# Swapping side chains in an antibody against a PilZ domain protein

The starting design is an antibody Fv that sits against the loops, strands and C-terminal end of a PilZ domain-containing protein from Sphingomonadales. All structures here are modeled, so every effect on binding is a prediction rather than a measurement.

Target sequence: MQDHHSLGAARRATRLKLFEPVLLRVQGLPVRAHLLDLSMTGALAHSDSPPQVGDHVVIEASALSVAGRVMWVRAKRFGVHFDLPLPQFTVDRVVRGD

Starting design: VH: QVQLQESGPGLVKPSETLSLTCTVSGFSIYDYTIHWVRQAPGKGLEWLGVIASDGLARYNTPFTSRLTISVDTSKNQFSLKLSSVTAADTAVYYCARGKNLTLDHWGQGTLVTVSS VL: EIVLTQSPDFQSVTPKEKVTITCRASQSVRTSLHWYQQKPDQSPKLLIKHASILLSGIPSRFSGSGSGTDFTLTINSLEAEDAATYYCQQSYGDPWTFGQGTKLEIK

Structure prediction before any mutation:
């Protein structure tokens, strides 16, 4: 099977790697969001009410509270670069639900 | 007491739309996702798609043109509509609660038969 | 799409025997591989998540191992109540997929 849904110059694959509800705090105000990908240094997320590029945000879930800056926003998806990298154990705990 | 319960008509005519509802209780729908999975009689499990409580949904590729998954948060209800059905769509349809990349609670399933 | 191939398709086993079921993925799923049990006329039940993490309430005779493409579900001392079909499922790639199932029956 070699049929990938690609949209052009950037590699775009429709892969469901993570789909986890989180709370995004923008200047302390809560916004619902979903993590689509998570690493030690950042996250890919989606929200119906996405933040703006440059916003400083906190991503909260049962095993996670991490601050970062919104690096890009595209059609309700956005990328966050963390102020300090997460330990790998924390990333694993969010994904696995320890 | 986490519960998921599928409901809908058990018989659907070919070319029509299959429509199912999953009613959930015992957890906050804002903290989980809901998946739909089906199982043809005597066959294995087939993942259909996922939805979050804000309406963001993703579908298994063969179903993208026929399948709609939706949510009514005021009723704790998730819906599945599959258009243009054929006998190949005869299956038990399950809804399941998603967390941490797994399906940790499943409804009892509802059989939908596509027949003239 | 990532294909999961289970082995064997069917096995008739005696109580108290050790049973091993394998799941091979067509490409690496790292540890995003999960095991479900489905008893006759019941919905699936999650047993093991992320290759090796046993869910609360599941008997300790069940265990899982593996990473990448090769995974194993083990039942160390089979009980009669373990007669069921077992499915592996991956959540690494889109779409999520299941193995074809392994049916265990008691002799």
């Amino acid at each position: 099977m070699q049929d990938h849904h690609s949209l052009g110059a950037a590699r775009r694959a429709t892969r469901l790697k993570l789909f986890e509800p989180v709370l995004l705090r923008v200047q302390g105000l809560p916004v619902r969001a979903h993590l689509l990908d998570l690493s030690m240094t950042g996250a890919l997320a989606h929200s119906d009410s996405p933040p703006q590029v440059g916003d400083h945000v906190v991503i909260e879930a049962s095993a996670l509270s991490v601050a970062g800056r919104v690096m890009w926003v595209r059609a309700k998806r956005f990328g966050v670069h963390f102020d300090l990298p997460l330990p790998q154990f924390t990333v694993d705990r969010v994904v696995r639900g320890d | 007491q986490v519960q998921l319960q599928e409901s809908g008509p058990g018989l659907v005519k070919p070319s029509e739309t299959l429509s199912l509802t999953c009613t959930v209780s015992g957890f906050s729908i804002y903290d989980y996702t809901i998946h739909w999975v089906r199982q043809a009689p005597g066959k294995g499990l087939e993942w259909l798609g996922v939805i979050a409580s804000d309406g963001l949904a993703r579908y298994n590729t063969p179903f993208t043109s026929r399948l709609t998954i939706s949510v009514d948060t005021s009723k704790n209800q998730f819906s599945l509509k599959l258009s243009s059905v054929t006998a190949a769509d005869t299956a038990v349809y399950y809804c399941a609660r998603g967390k941490n990349l797994t399906l940790d609670h499943w409804g009892q399933g509802t059989l939908v038969t596509v027949s003239s | 799409e990532i294909v999961l191939t289970q082995s064997p398709d069917f096995q008739s086993v005696t109580p108290k025997e050790k049973v091993t079921i394998t799941c091979r993925a067509s490409q690496s799923v790292r540890t995003s591989l999960h095991w479900y049990q489905q008893k006759p006329d019941q919905s699936p039940k999650l047993l093991i998540k992320h290759a090796s993490i046993l869910l609360s309430g599941i008997p300790s005779r069940f265990s899982g191992s593996g990473s990448g493409t090769d995974f194993t579900l083990t039942i160390n001392s089979l009980e009669a109540e373990d007669a069921a079909t077992y499915y592996c499922q991956q959540s690494y790639g889109d779409p999520w997929t299941f193995g074809q199932g392994t049916k265990l029956e008691i002799k």

H: and L: mark the antibody's heavy and light chains, each numbered sequentially. Residues without a prefix belong to the target.

H:Thr33, H:Val50, H:Ala52 and H:Leu56 gather around Phe19, while H:Tyr30 rests against Arg32. In CDR-H3, H:Asn100 hydrogen bonds to Glu20 and the Val94 backbone, and H:Leu101 touches Leu18 and Val95. The light chain mainly meets Arg96. Like charges sit close together where H:Asp54 approaches Asp48 and H:Arg58 approaches Arg77.

## Trial 1: H:Leu56Val

Problem: What does the shorter side chain of H:Leu56Val do in CDR-H2?

Solution: The variant is predicted to bind more weakly than the start. Leucine lies against Phe19 and His46, and valine may lack the reach to do so, though the new complex cannot be placed reliably. The start remains the running best.

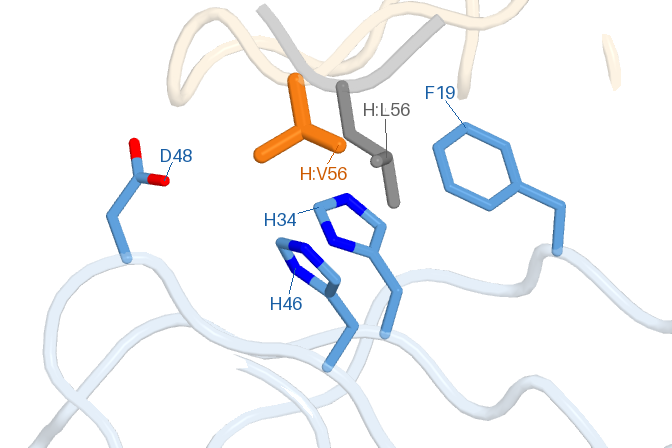
H:Leu56Val near Phe19, His34 and His46, with the old side chain gray, the new one orange and target residues blue. Here and below, any dashes link polar atoms that lie close in one sampled model; the discussion ignores those that don't recur across predictions.

## Trial 2: H:Tyr30His and H:Thr33Trp

Problem: How does CDR-H1 respond to H:Tyr30His with H:Thr33Trp?

Solution: The pair is computed to be strongly unfavorable and is dropped. The original residues touch Arg32 and Phe19, respectively. Tryptophan might crowd Phe19, or histidine might cover Arg32 less well, but the pose is uncertain and neither swap is tested alone.

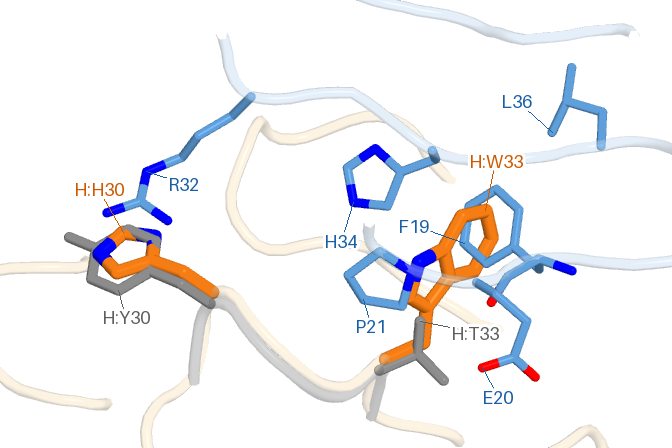
H:Tyr30His and H:Thr33Trp laid onto the earlier pose, near Phe19, Pro21, Arg32 and His34.

## Trial 3: H:Leu56Tyr and L:Lys49His

Problem: What happens when H:Leu56Tyr accompanies the framework swap L:Lys49His?

Solution: Together they are predicted to weaken binding greatly, so the start stays. Tyrosine adds bulk where leucine meets Phe19 and His46, and histidine may be too short to keep lysine's hydrogen bond to the Arg96 backbone. Without a dependable pose, both explanations are tentative.

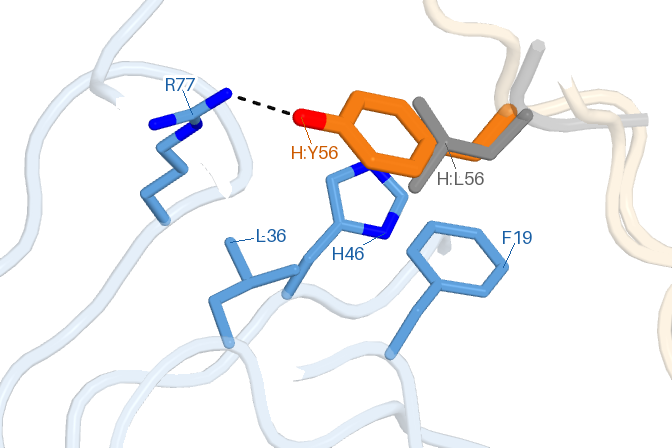
H:Leu56Tyr with Phe19, Leu36, His46 and Arg77.

## Trial 4: H:Leu56Asp

Problem: How does a negative charge, introduced by H:Leu56Asp, fare in CDR-H2?

Solution: This variant is predicted to bind more tightly and becomes the running best. Aspartate keeps the contacts with Phe19 and His46 and adds a hydrogen bond to His34, suggesting that a compact polar group suits this histidine-lined patch.

Nearby, H:Asp54 loses its close approach to Asp48 and hydrogen bonds to His46. H:Lys99 gains a salt bridge with Glu20, although H:Leu101 gives up its backbone hydrogen bond to that residue.

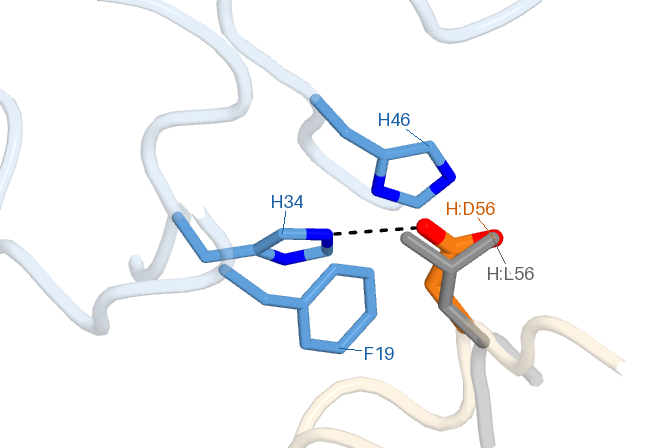
H:Leu56Asp beside Phe19, His34 and His46.

## Trial 5: H:Ile51Tyr

Problem: What follows when H:Ile51Tyr puts an aromatic ring in CDR-H2?

Solution: The swap is predicted to strengthen binding and is carried forward. Isoleucine only grazes Phe19, and tyrosine makes no consistent target contact, so the effect is probably indirect.

The antibody settles differently: H:Tyr30 gains a backbone hydrogen bond to His34, and H:Asp31 meets Pro21. In exchange, H:Thr33 leaves Pro21, H:Val50 leaves Phe19, and H:Asp54 loses its hydrogen bond to His46.

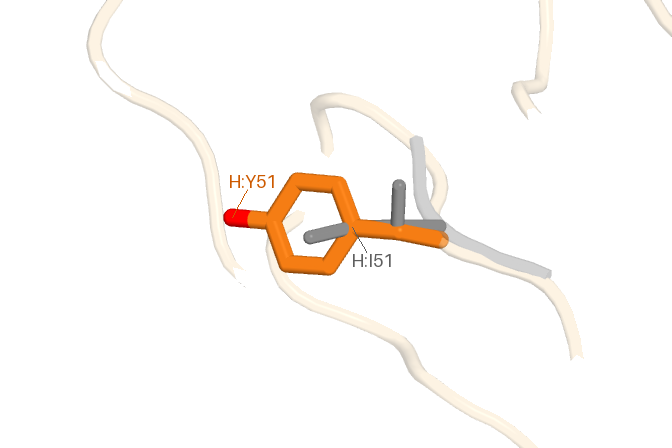
H:Ile51Tyr with the old binder laid onto the new pose and no target residue close enough to draw.

## Trial 6: H:Ser53Ala and L:His50Tyr

Problem: What comes of pairing H:Ser53Ala in CDR-H2 with L:His50Tyr in CDR-L2?

Solution: The combination is computed to be favorable, and both swaps join the running best. Serine only brushes Phe19 and His34, whereas alanine sits against Phe19, plausibly because a methyl group suits the nonpolar ring. Tyrosine lies along Arg96, as histidine does.

Elsewhere, H:Asp54 and H:Asp56 lose contacts with Lys17, and L:Arg30 nears the like-charged Arg15. Neither swap can take the credit alone.

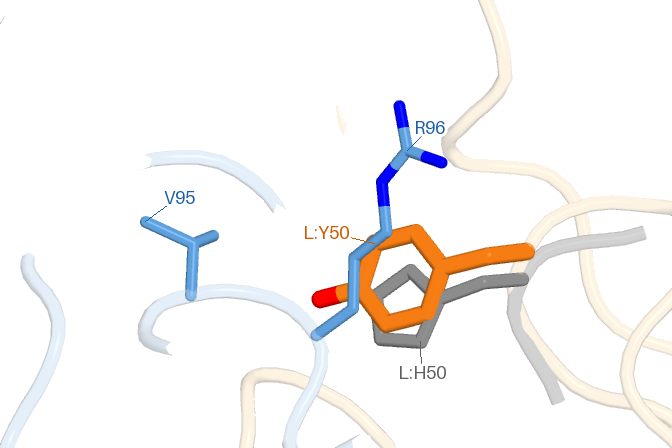
L:His50Tyr beside Val95 and Arg96.

## Trial 7: L:Asp94Leu

Problem: What does trading charge for a hydrophobic group, with L:Asp94Leu, do in CDR-L3?

Solution: The variant is predicted to bind far more weakly and is set aside. Aspartate touches Arg15 and Leu16, and its backbone hydrogen bonds to that of Thr14. Leucine yields no trustworthy pose. It could in principle make the same backbone bond, so the loss may reflect a preference for an acid beside this positively charged stretch.

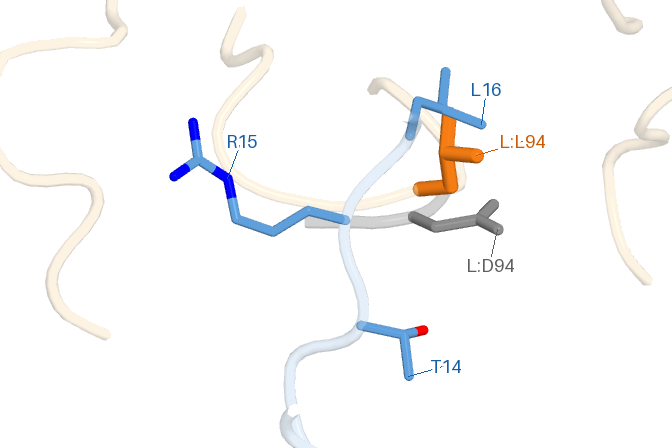
L:Asp94Leu laid onto the earlier pose, near Thr14, Arg15 and Leu16.

## Trial 8: H:Asp56Tyr and H:Lys99Arg

Problem: How do H:Asp56Tyr in CDR-H2 and H:Lys99Arg in CDR-H3 work together?

Solution: They are predicted to weaken binding sharply, and neither is kept. The salt bridges from H:Asp56 to Arg77 and from H:Lys99 to Glu20 disappear, and neither replacement holds a contact. The antibody shifts, also losing interactions with Leu16 and Phe19. Tyrosine at H:56 is a suspect given trial 3, but neither trial isolates it.

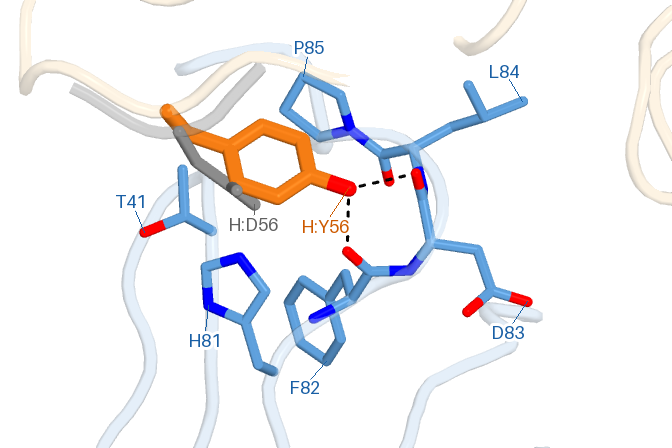
H:Asp56Tyr with the old binder laid onto the new pose, near Thr41, His81, Phe82 and Asp83.

## Trial 9: H:Lys99His

Problem: What is the effect of H:Lys99His alone?

Solution: This swap is computed to be unfavorable, so lysine stays. Its close contact and salt bridge with Glu20 give way to a hydrogen bond. Histidine is shorter and mostly uncharged at neutral pH, which suggests that Glu20 is better served by a full positive charge.

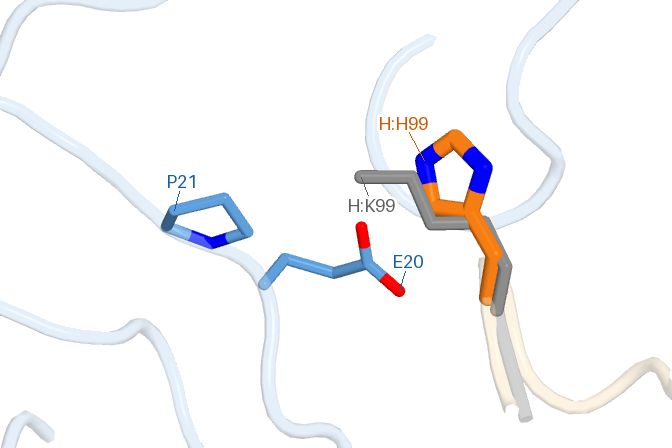
H:Lys99His beside Glu20 and Pro21.

## Trial 10: L:Trp96Tyr

Problem: How does CDR-L3 take the smaller ring of L:Trp96Tyr?

Solution: Predicted binding is about the same, and the running best stands. Both rings lie against Leu16, so either seems able to cover it. H:Asn100 loses contact with Gly97 at no evident cost.

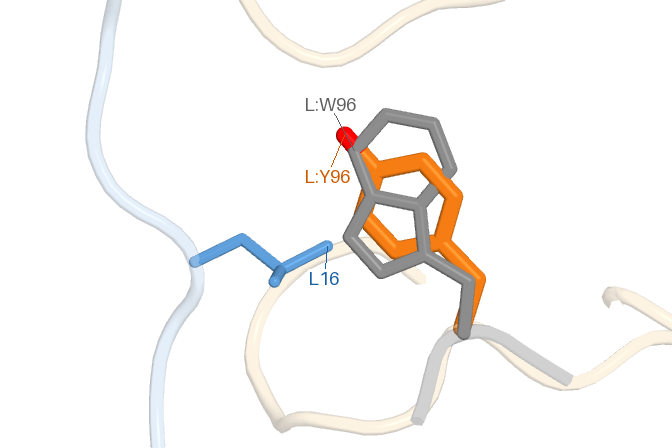
L:Trp96Tyr next to Leu16.

## Trial 11: H:Lys99Arg and H:Leu101Arg

Problem: What happens when H:Lys99Arg and H:Leu101Arg put two arginines in CDR-H3?

Solution: The pair is computed to be roughly neutral and is not adopted. H:Arg99 preserves the Glu20 salt bridge and touches Pro21. H:Arg101 keeps leucine's contact with Leu18 and hydrogen bonds to the Leu16 backbone, but brings its charge near Arg15.

Meanwhile, H:Asp54 gains a salt bridge with Lys17, and L:Arg30 is no longer close to Arg15. Gains and costs may cancel.

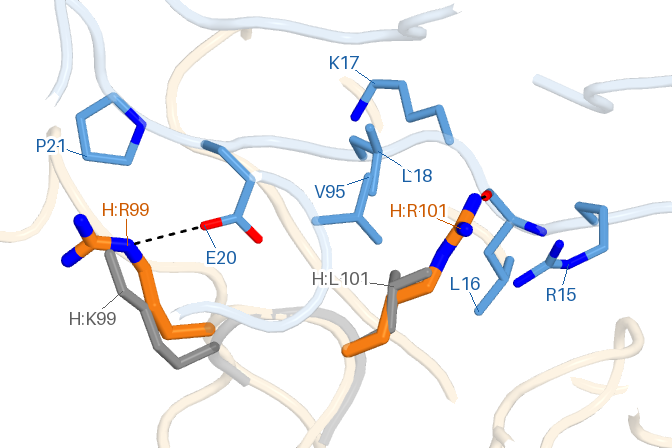
H:Lys99Arg and H:Leu101Arg with Arg15, Leu16, Leu18, Glu20 and Pro21.

## Trial 12: L:Ser32Asn

Problem: What does the amide of L:Ser32Asn do in CDR-L1?

Solution: Computed binding hardly changes, and serine stays. Neither polar side chain engages the target consistently, which probably explains the indifference. The contact between H:Asn100 and Gly97 again drops away.

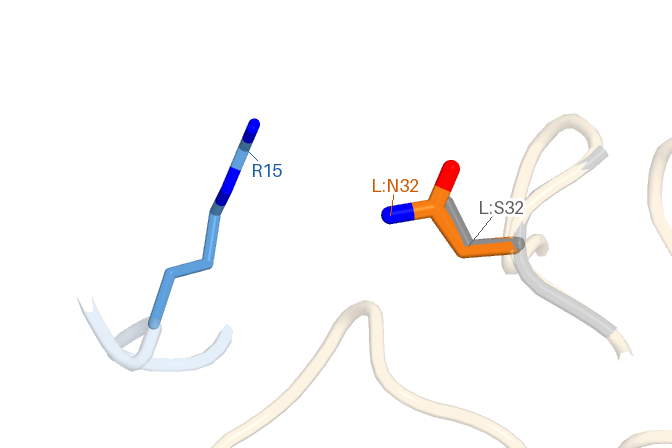
L:Ser32Asn with Arg15.

## Trial 13: H:Tyr30Thr and L:Asp94Trp

Problem: How does the design fare with H:Tyr30Thr and L:Asp94Trp?

Solution: It is predicted to bind much more weakly, and both swaps are discarded. H:Tyr30's hold on His34 is lost, as is L:Asp94's on Thr14 through Leu16, and neither replacement finds a lasting partner. The pose moves, breaking other contacts with Leu16, Phe19 and Arg77. Losing the aspartate could explain much of this, as in trial 7, but the threonine's share is unknown.

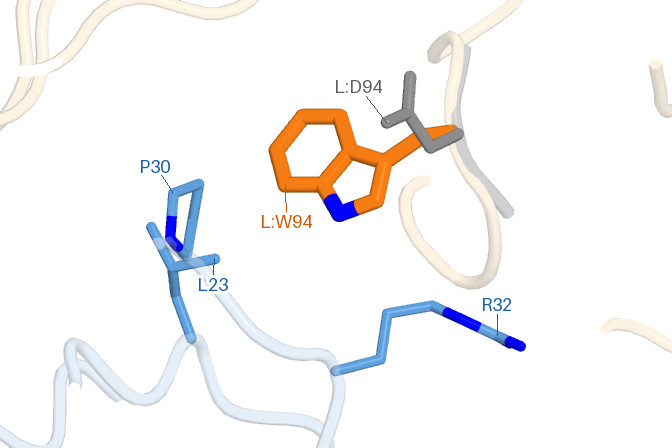
L:Asp94Trp with the old binder laid onto the new pose, near Leu23, Pro30 and Arg32.

## Trial 14: L:Ser32Ile and L:Tyr92Ile

Problem: What results from L:Ser32Ile in CDR-L1 together with L:Tyr92Ile in CDR-L3?

Solution: The two swaps are predicted to strengthen binding and give a new running best. L:Ile32 reaches Leu16, which neither serine nor asparagine does, while L:Ile92 only skims Arg15 and Leu16 where tyrosine leans on Arg15.

H:Leu101 also meets Leu16, and H:Arg58 touches Lys17 despite their like charges. H:Trp47 leaves Leu16, and H:Asp56 loses its Arg77 salt bridge. Better hydrophobic packing around Leu16 may outweigh these costs, though the two swaps' effects cannot be separated.

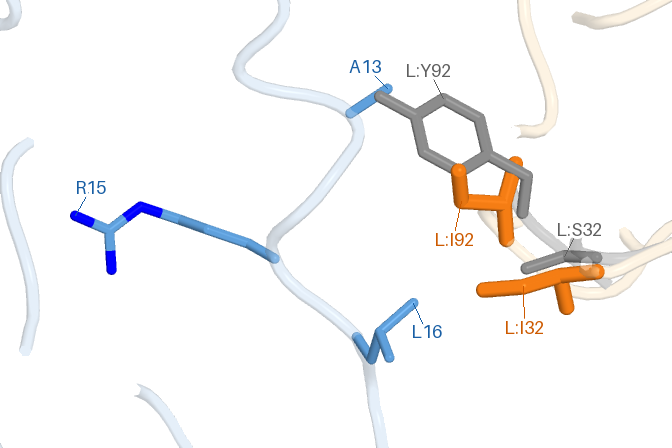
L:Ser32Ile and L:Tyr92Ile near Ala13, Arg15 and Leu16.

## Trial 15: H:Asp31Met and L:Ile53Tyr

Problem: What do H:Asp31Met in CDR-H1 and L:Ile53Tyr in CDR-L2 do together?

Solution: They leave predicted binding essentially level and are not kept. Methionine retains the Pro21 contact but forfeits aspartate's salt bridge with Arg32. Tyrosine rests on Arg96 and hydrogen bonds to it, where isoleucine makes only glancing contact. One change may offset the other.

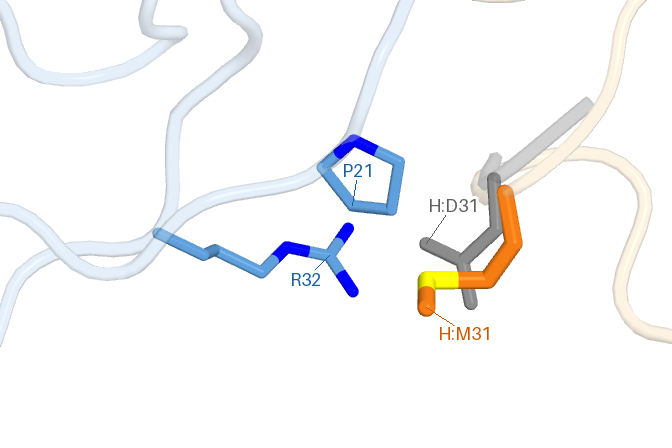
H:Asp31Met beside Pro21 and Arg32.

## The overall best

The design from trial 14 is the overall best and is predicted to bind far more tightly than the start, with a confidently modeled interface. It carries H:Ile51Tyr, H:Ser53Ala, H:Leu56Asp, L:Ser32Ile, L:His50Tyr and L:Tyr92Ile.

Final design: VH: QVQLQESGPGLVKPSETLSLTCTVSGFSIYDYTIHWVRQAPGKGLEWLGVYAADGDARYNTPFTSRLTISVDTSKNQFSLKLSSVTAADTAVYYCARGKNLTLDHWGQGTLVTVSS VL: EIVLTQSPDFQSVTPKEKVTITCRASQSVRTILHWYQQKPDQSPKLLIKYASILLSGIPSRFSGSGSGTDFTLTINSLEAEDAATYYCQQSIGDPWTFGQGTKLEIK

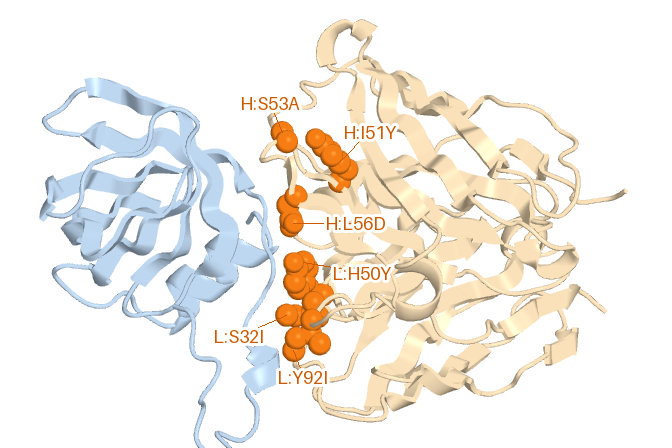
The whole final complex, with the target pale blue, the binder pale orange and side chains that differ from the start as orange spheres.

## What this target wants from a binder

The predictions favor close cover for the target's hydrophobic loop residues: small side chains at H:33, H:52 and H:53 around Phe19, and aliphatic ones at L:32 and H:101 against Leu16, the latter also reaching Leu18.

Around that patch, they favor a positive charge at H:99 for Glu20 and aspartate at L:94, which finally pairs with Lys17. H:Asp31 and H:Asp54 meet Arg32 and Arg77, H:Tyr30 lies on Arg32 and His34, and H:Asn100, L:Lys49 and L:Tyr50 hydrogen bond to the backbone from Val94 to Arg96. Tyrosine at H:51 and aspartate at H:56 are each favored when introduced, although neither is a main contact in the final pose.

The predictions argue against leucine at L:94, histidine at H:99 and valine at H:56. Large aromatics at H:33, H:56 or L:94, and replacements for H:Tyr30 or L:Lys49, also look risky, though that evidence comes only from paired swaps.